# Side-chain recognition between a nanobody and survivin

The target is isoform 2 of Baculoviral IAP repeat-containing protein 5 (survivin): MGAPALPQIWQLYLKNYRIATFKNWPFLEDCACTPERMAEAGFIHCPTENEPDLAQCFFCFKELEGWEPDDNPIEEHRKHSPGCAFLTVKKQMEELTVSEFLKLDRQRAKNKIVCMIENKD

The starting nanobody, numbered sequentially along its chain: ELQLVESGGGLVQAGGSLTVSCAASGFTISTVVMGWSRQAPGKERELVAYIFPNGVTLYEDTVKGRFTISRDNAKNTLYLQMNSLKPEDTAMYYCARIETETGPTYYWGQGTQVTVSG

This is the structural model for those sequences.
């Protein structure tokens, strides 16, 4: 028995890899917060026993739970993490130059370090 | 042991084409981000192209439309096809494996020289 392989972090810039994280997600049809819309807003599914609908932005690391069918993932993301640079990216991943992508990824790496410090005992 | 060996460089006239190759060993190239960089004499190394595990490619502006990054997963080999070559493309070309956890860490090959005359 082993832990599942973690996606390489740069793969999470691709929406289809984020969609694939949503397992047993309850809002599949006739909802505003489908896996596709969650992924479009930058979320990955990070369930725990106590928090089966826990989702985290791959870029800013903000965690949100208690999702309801009418929730708009982009609006919830903006409300709770208004400084997330992923929310301001207007290009598809495939449209970025190498330089633009690296600038974004430097910000993600800074966000990861801040997240690790804030979670430290 | 991780090893990257570039080949296929040479002298080519402006407007010409050339493909450089990178044979990889010690890891599977389709599972990581791979890329090409180049360094002209007296200049800083610059990144020119990436390819992601799912096949998505990114290019720097100066080469977009002229260069194509690709790979042959069966041969574990990375390629850079360079068309419409210009004298400013003259450089040592390096293959890279990119580790990305906290920021890019590059594992480079020895490089292959491309010289564009004319």
């Amino acid at each position: 028995m082993g832990a599942p392989a973690l996606p390489q972090i740069w793969q999470l810039y691709l929406k289809n890899y984020r969609i694939a994280t949503f397992k047993n997600w309850p809002f599949l049809e006739d909802c505003a917060c489908t896996p596709e819309r969650m992924a479009e807003a930058g979320f990955i599914h990070c369930p725990t026993e106590n928090e089966p609908d826990l989702a985290q932005c791959f870029f800013c690391f903000k965690e949100l739970e208690g999702w309801e069918p009418d929730d708009n993932p982009i609006e919830e993301h903006r409300k709770h993490s208004p400084g997330c640079a992923f929310l301001t990216v207007k290009k598809q991943m495939e449209e970025l130059t190498v330089s633009e992508f690296l600038k974004l990824d430097r910000q993600r790496a800074k966000n990861k370090i801040v997240c690790m410090i804030e979670n430290k005992d | 042991e991780l090893q990257l060996v570039e080949s296929g460089g040479g002298l080519v006239q402006a407007g010409g084409s050339l493909t450089v190759s990178c044979a990889a060993s010690g890891f599977t190239i389709s599972t990581v981000v791979m890329g090409w960089s180049r360094q002209a004499p007296g200049k800083e190394r610059e990144l020119v192209a990436y390819i992601f595990p799912n096949g998505v490619t990114l290019y720097e502006d100066t080469v977009k439309g002229r260069f194509t990054i690709s790979r042959d997963n069966a041969k574990n080999t990375l390629y850079l096809q360079m068309n419409s070559l210009k004298p400013e493309d003259t450089a040592m070309y390096y293959c890279a494996r990119i580790e990305t956890e906290t920021g890019p860490t590059y594992y480079w090959g020895q490089g292959t020289q491309v010289t564009v005359s004319g």

All structures here are predicted, and every binding outcome is computed from them rather than measured.

## CDR2 and the CDR3 loop

The binder carrying V56F and T102F is predicted to outperform the starting design in binding the target. In CDR2, Val56 touches target Leu14 and Glu94, whereas Phe56 lies against Met93 and Glu94. In CDR3, Phe102 reaches target Met116, where Thr102 has no steady partner. Both rings meet methionine, a good partner for aromatics, so either may contribute. This mutant becomes the parent, the design on which further replacements are made.

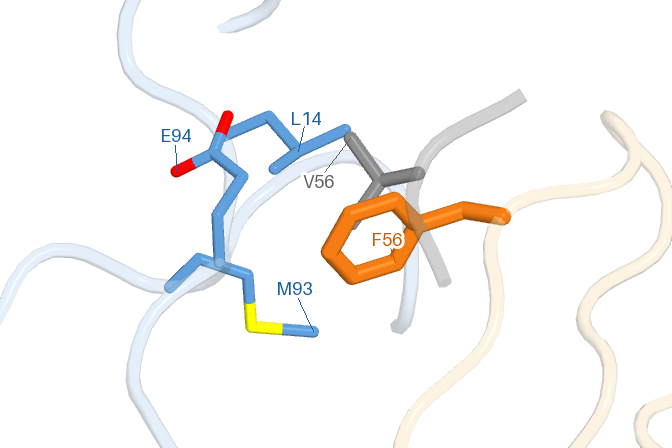
V56F beside target Leu14, Met93 and Glu94, with the old side chain gray, the new one orange and target residues blue. In every panel, a dashed line is a polar contact in that particular model; a bond that most other predictions lack is treated as absent in the text.

With Y59F and G103N, predicted binding stays put, and the parent is kept. Binder residue 59 pairs with target Val98 through a backbone hydrogen bond, which needs no tyrosine hydroxyl. Gly103 only grazes the target, and Asn103 finds no lasting contact.

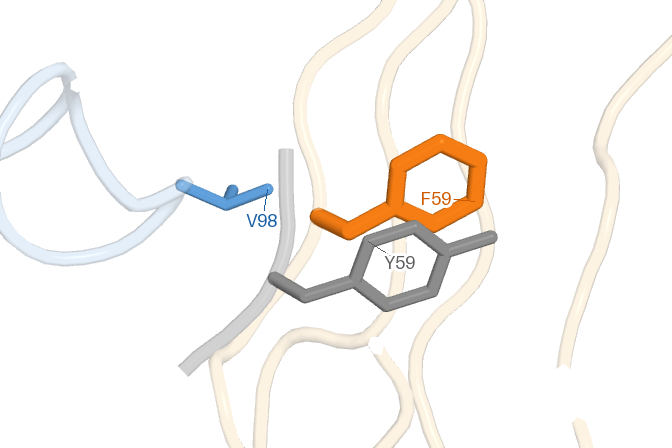
Y59F beside target Val98.

For the mutant carrying T100E and E101D, modelled association is on par with the parent, which stays. Binder Glu100 keeps the backbone hydrogen bond to target Arg108 and adds contacts with Ile9 and Trp10, including a hydrogen bond to the Trp10 backbone. Binder residue 101 remains marginal. The added contacts bring no evident net benefit.

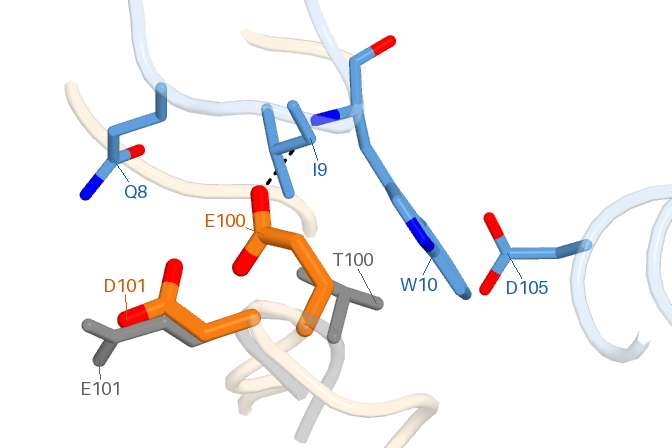
T100E and E101D with target Gln8, Ile9, Trp10 and Asp105.

The binder carrying T100D and P104E is predicted to fall far short of the parent. It has no reliably modelled position, so its contacts are unknown. The parent's Pro104 rests on target Leu102, Asp105 and Arg106; adding acids near Asp105, or losing proline's rigidity, could account for the drop.

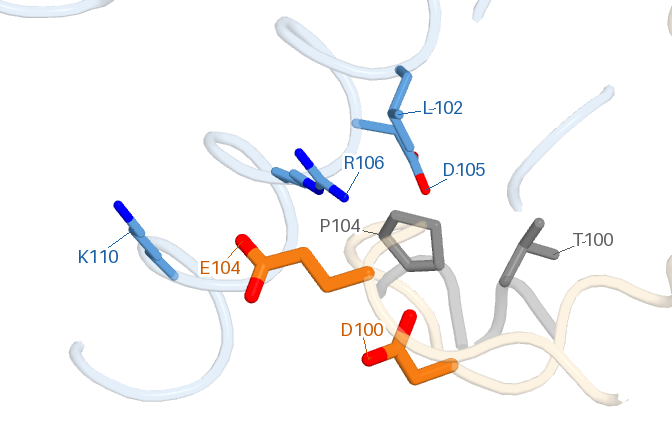
T100D and P104E laid onto the parent's pose, with target Leu102, Asp105, Arg106 and Lys110.

## Around target Trp10 and Gln11

With F52Y and N54S, predicted binding rises sharply. Binder Tyr52 keeps the contact with target Trp10 but exchanges Met93 and Phe101 for Gln11. Where Asn54 touches target Trp10, Ser54 hydrogen-bonds to Gln11 and rests against Tyr17. A short hydroxyl side chain plausibly suits this polar spot, although the two effects cannot be separated. Both replacements pass into the new parent.

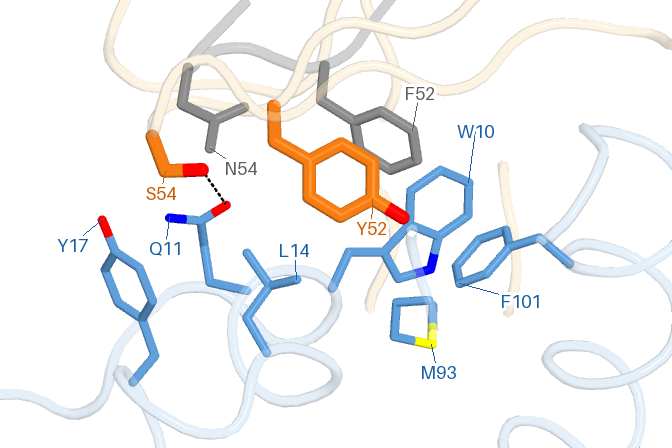
F52Y and N54S among target Trp10, Gln11, Leu14, Tyr17, Met93 and Phe101.

For the mutant carrying F102N and P104R, computed association is strongly disfavored relative to the parent, and no dependable complex emerges. In the parent, Phe102 lies on target Lys112 and Met116, and Pro104 now sits on target Trp10. Polar replacements probably serve these largely nonpolar contacts poorly.

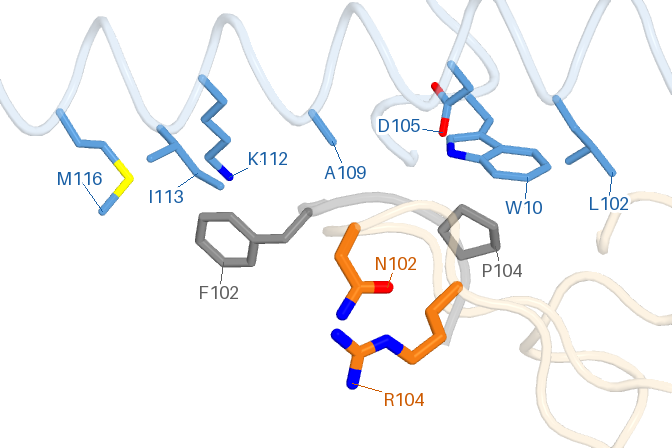
F102N and P104R with target residues including Trp10, Asp105, Lys112 and Met116.

## The CDR2 hairpin

The binder carrying L58W and Y59Q is expected to underperform the parent by a wide margin, and its placement is uncertain. The parent's Leu58 fits against target Leu96 and Phe101, where tryptophan may be too bulky. Glutamine could in principle keep Tyr59's backbone bond to target Val98, but may share the blame.

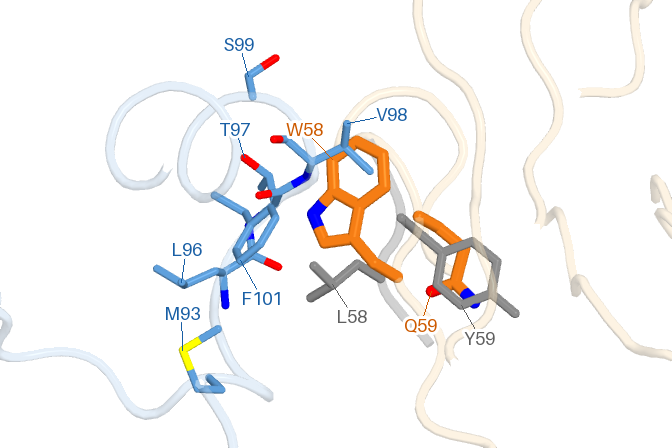
L58W and Y59Q laid onto the parent's pose, near target Met93, Leu96, Val98 and Phe101.

With Y52A and S54G, predicted binding goes down. The binder shifts: these positions leave target Trp10, Gln11 and Tyr17, with Ala52 touching target Leu6 and Gly54 forming a backbone hydrogen bond with target Pro4. The ring and hydroxyl removed here may help hold CDR2 in register.

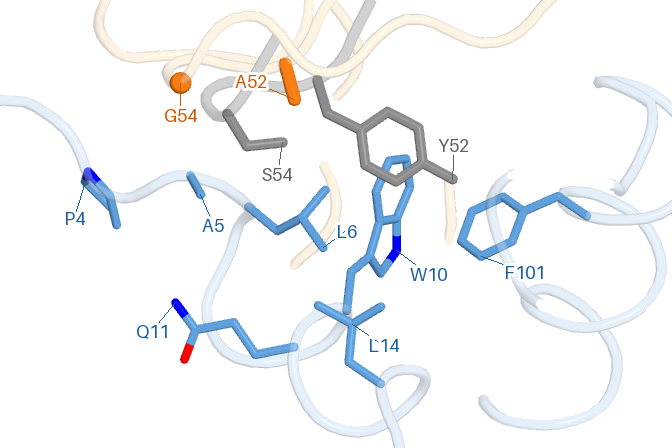
Y52A and S54G with target residues including Pro4, Leu6, Trp10 and Gln11.

## Nonpolar patches on the target helices

For the mutant carrying E101R and F102Y, modelled association is heavily disfavored, with no trustworthy binding geometry. The parent's Glu101 forms a salt bridge with target Lys112 and a backbone hydrogen bond to Arg108. Arginine would bring positive charge to this basic patch, a likely penalty, though the added hydroxyl on binder residue 102 may also matter.

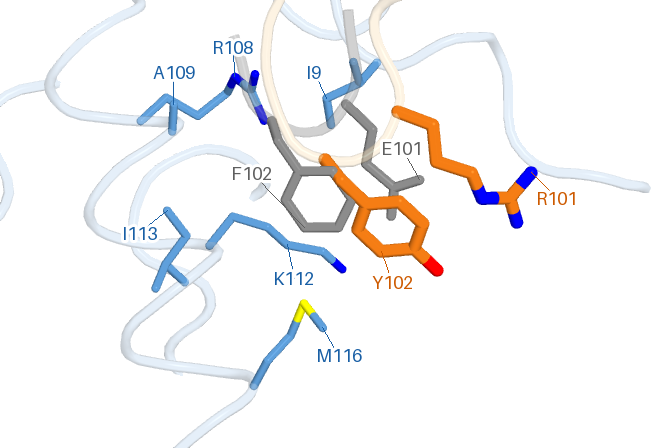
E101R and F102Y laid onto the parent's pose, near target Arg108, Lys112 and Met116.

The binder carrying V33A and F56L is predicted to bind far less well than the parent. In CDR1, Ala33 loses valine's contact with target Trp10. Binder Leu56 retains target Glu94 but not Leu14 or Met93, both of which Phe56 reaches in the parent. Each smaller side chain appears to leave hydrophobic surface uncovered.

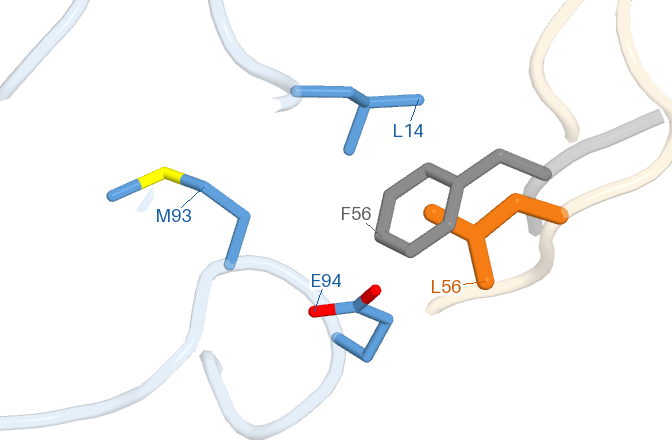
F56L beside target Leu14, Met93 and Glu94.

With L58I and F102S, computed binding drops steeply, and the mutant cannot be placed with confidence. Serine lacks the ring that covers target Lys112 and Met116. Isoleucine branches closer to the backbone than leucine and may fit less well against target Leu96 and Phe101.

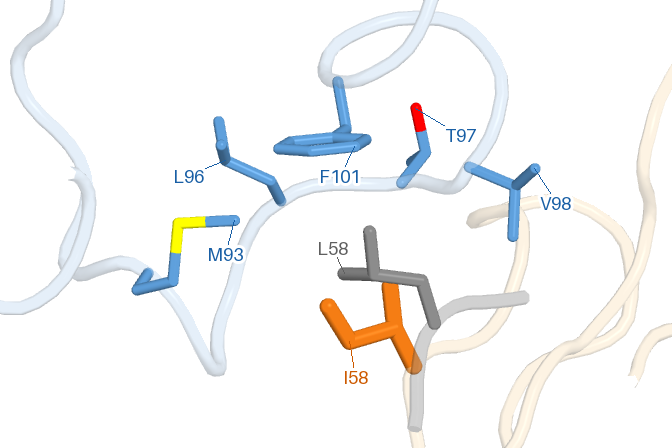
L58I among target Met93, Leu96, Thr97, Val98 and Phe101.

For the mutant carrying Y50M and P104S, predicted association is much less favorable than for the parent. Binder Tyr50 spans target Trp10, Val98 and Leu102, whereas Met50 meets Val98 and Phe101. Ser104 gives up proline's contact with target Trp10, and binder Ser54 loses its hydrogen bond to Gln11. A looser enclosure of Trp10 is one plausible cause.

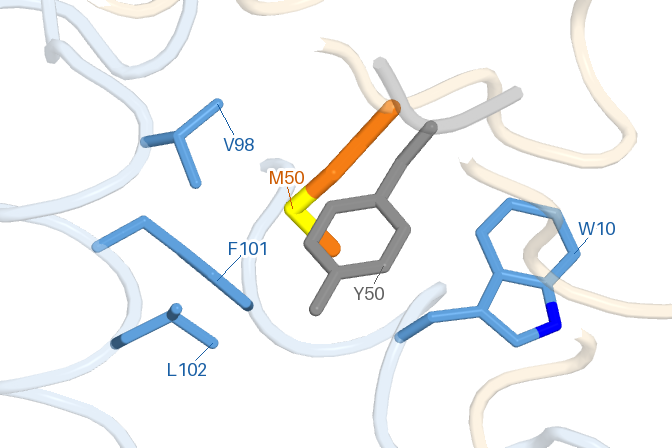
Y50M with target Trp10, Val98, Phe101 and Leu102.

## Binder residues facing target Trp10 to Tyr17

The binder carrying Y52F and I98V is predicted to outperform the parent. Phe52 stays on target Trp10 and trades Gln11 for Phe101, an aromatic setting that may suit a ring without a hydroxyl. Binder residue 98 only brushes Trp10 in either form, so the contacts point toward position 52 without isolating it. This mutant becomes the parent.

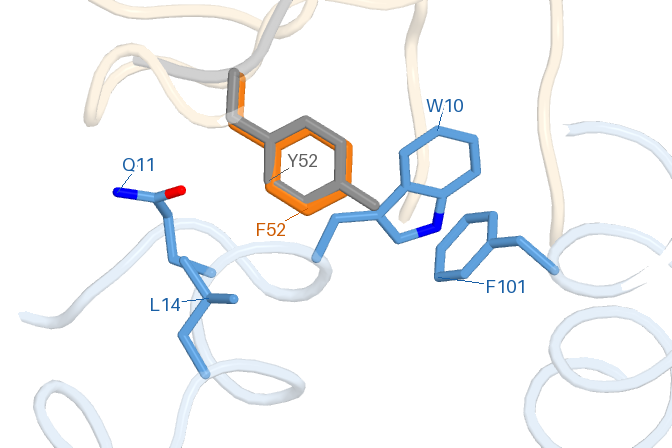
Y52F with target Trp10, Gln11, Leu14 and Phe101.

With Y50F and P53T, modelled binding is essentially unchanged, and the parent is retained. Binder Phe50 keeps target Trp10, Val98 and Leu102, suggesting that the ring matters more than its hydroxyl. Thr53 replaces proline's packing against target Gln11 with hydrogen bonds and also touches Gln8, without a net gain.

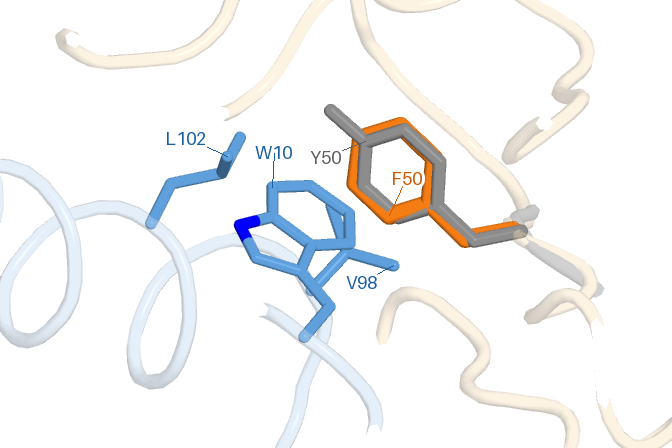
Y50F beside target Trp10, Val98 and Leu102.

For the mutant carrying S54Y and G103R, computed association is strongly disfavored. Binder Tyr54 touches target Met1 and Tyr17 but lacks serine's hydrogen bond to Gln11. Arg103 settles on target Ala109, while binder Thr100 and Glu101 lose their backbone bonds to target Arg108 and binder Phe102 gains one. Added bulk may disturb either loop.

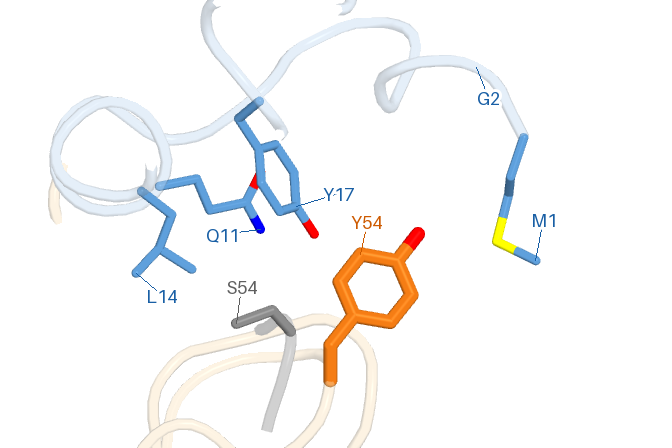
S54Y with target Met1, Gly2, Gln11, Leu14 and Tyr17.

The binder carrying Y50L and S54H is expected to underperform the parent. His54 preserves the hydrogen bond to target Gln11 and the contact with Tyr17. Leu50 keeps target Val98 but no longer reaches Trp10 or Leu102, making the missing ring the likelier explanation.

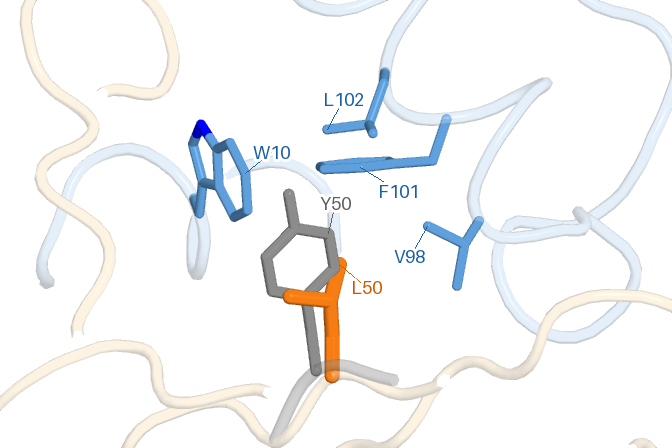
Y50L with target Trp10, Val98, Phe101 and Leu102.

## The CDR3 tip and the backbone pairing

With E101L and F102S, predicted binding falls a long way. Binder Leu101 keeps the backbone bond to target Arg108 and still lies against Lys112, but cannot form the salt bridge. Ser102 leaves target Lys112 and Met116 and merely skims Arg108 and Ala109. Charge pairing and aromatic packing vanish together, and either loss could be costly.

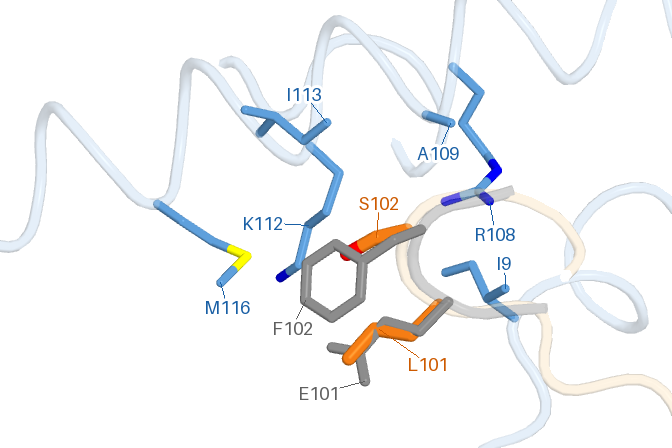
E101L and F102S with target residues including Arg108, Ala109, Lys112 and Met116.

For the mutant carrying Y59R and P104L, modelled association is disfavored relative to the parent. Arg59 retains the backbone bond with target Val98, and Leu104 still touches target Trp10, so the local contacts do not explain the decline. Binder Glu101 does lose its salt bridge with target Lys112, which hints at an indirect effect.

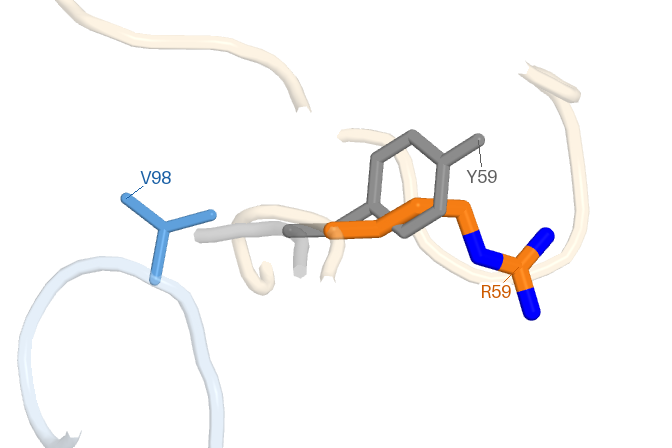
Y59R beside target Val98.

## What the target asks of a binder

The best design is the Y52F and I98V mutant. With position 52 back at phenylalanine, it differs from the start by N54S, V56F, I98V and T102F. It is predicted to bind far better than the start, through a confidently modelled interface.

Its sequence is: ELQLVESGGGLVQAGGSLTVSCAASGFTISTVVMGWSRQAPGKERELVAYIFPSGFTLYEDTVKGRFTISRDNAKNTLYLQMNSLKPEDTAMYYCARVETEFGPTYYWGQGTQVTVSG

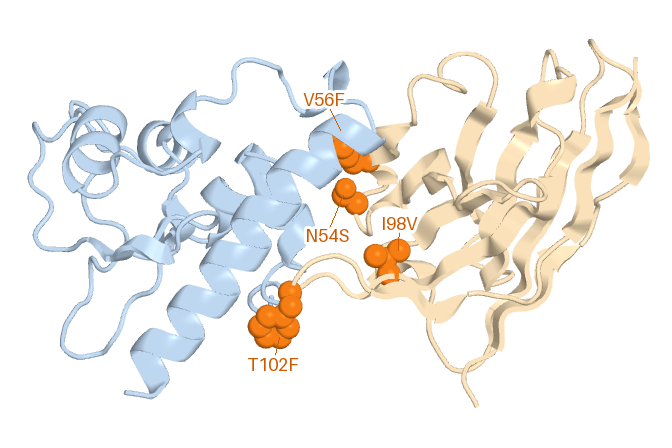
The whole final complex, with the target pale blue, the binder pale orange and side chains that differ from the start as orange spheres.

The predictions favor a largely nonpolar enclosure for target Trp10, built from binder Val33, aromatic rings at 50 and 52, Thr100 and Pro104. Beside it, they favor binder Phe56 against target Leu14, Met93 and Glu94, and binder Leu58 against target Leu96 and Phe101. At the CDR3 tip, they prefer an acid at 101 near target Lys112, followed by a phenylalanine that reaches target Met116.

The favored polar contacts are a small hydrogen-bonding serine at binder position 54 for target Gln11, the backbone bond from an aromatic residue 59 to target Val98, and hydrogen bonds from framework Glu60, never varied here, to target Ser99.

Mutants fare worse in the predictions when they remove the ring at binder position 50, 52, 56 or 102, reverse or remove the charge at 101, or replace Leu58 or Pro104. Extra hydrogen bonds do not by themselves ensure better predicted binding. Because every mutant carries a pair of replacements, each single-position preference remains an inference.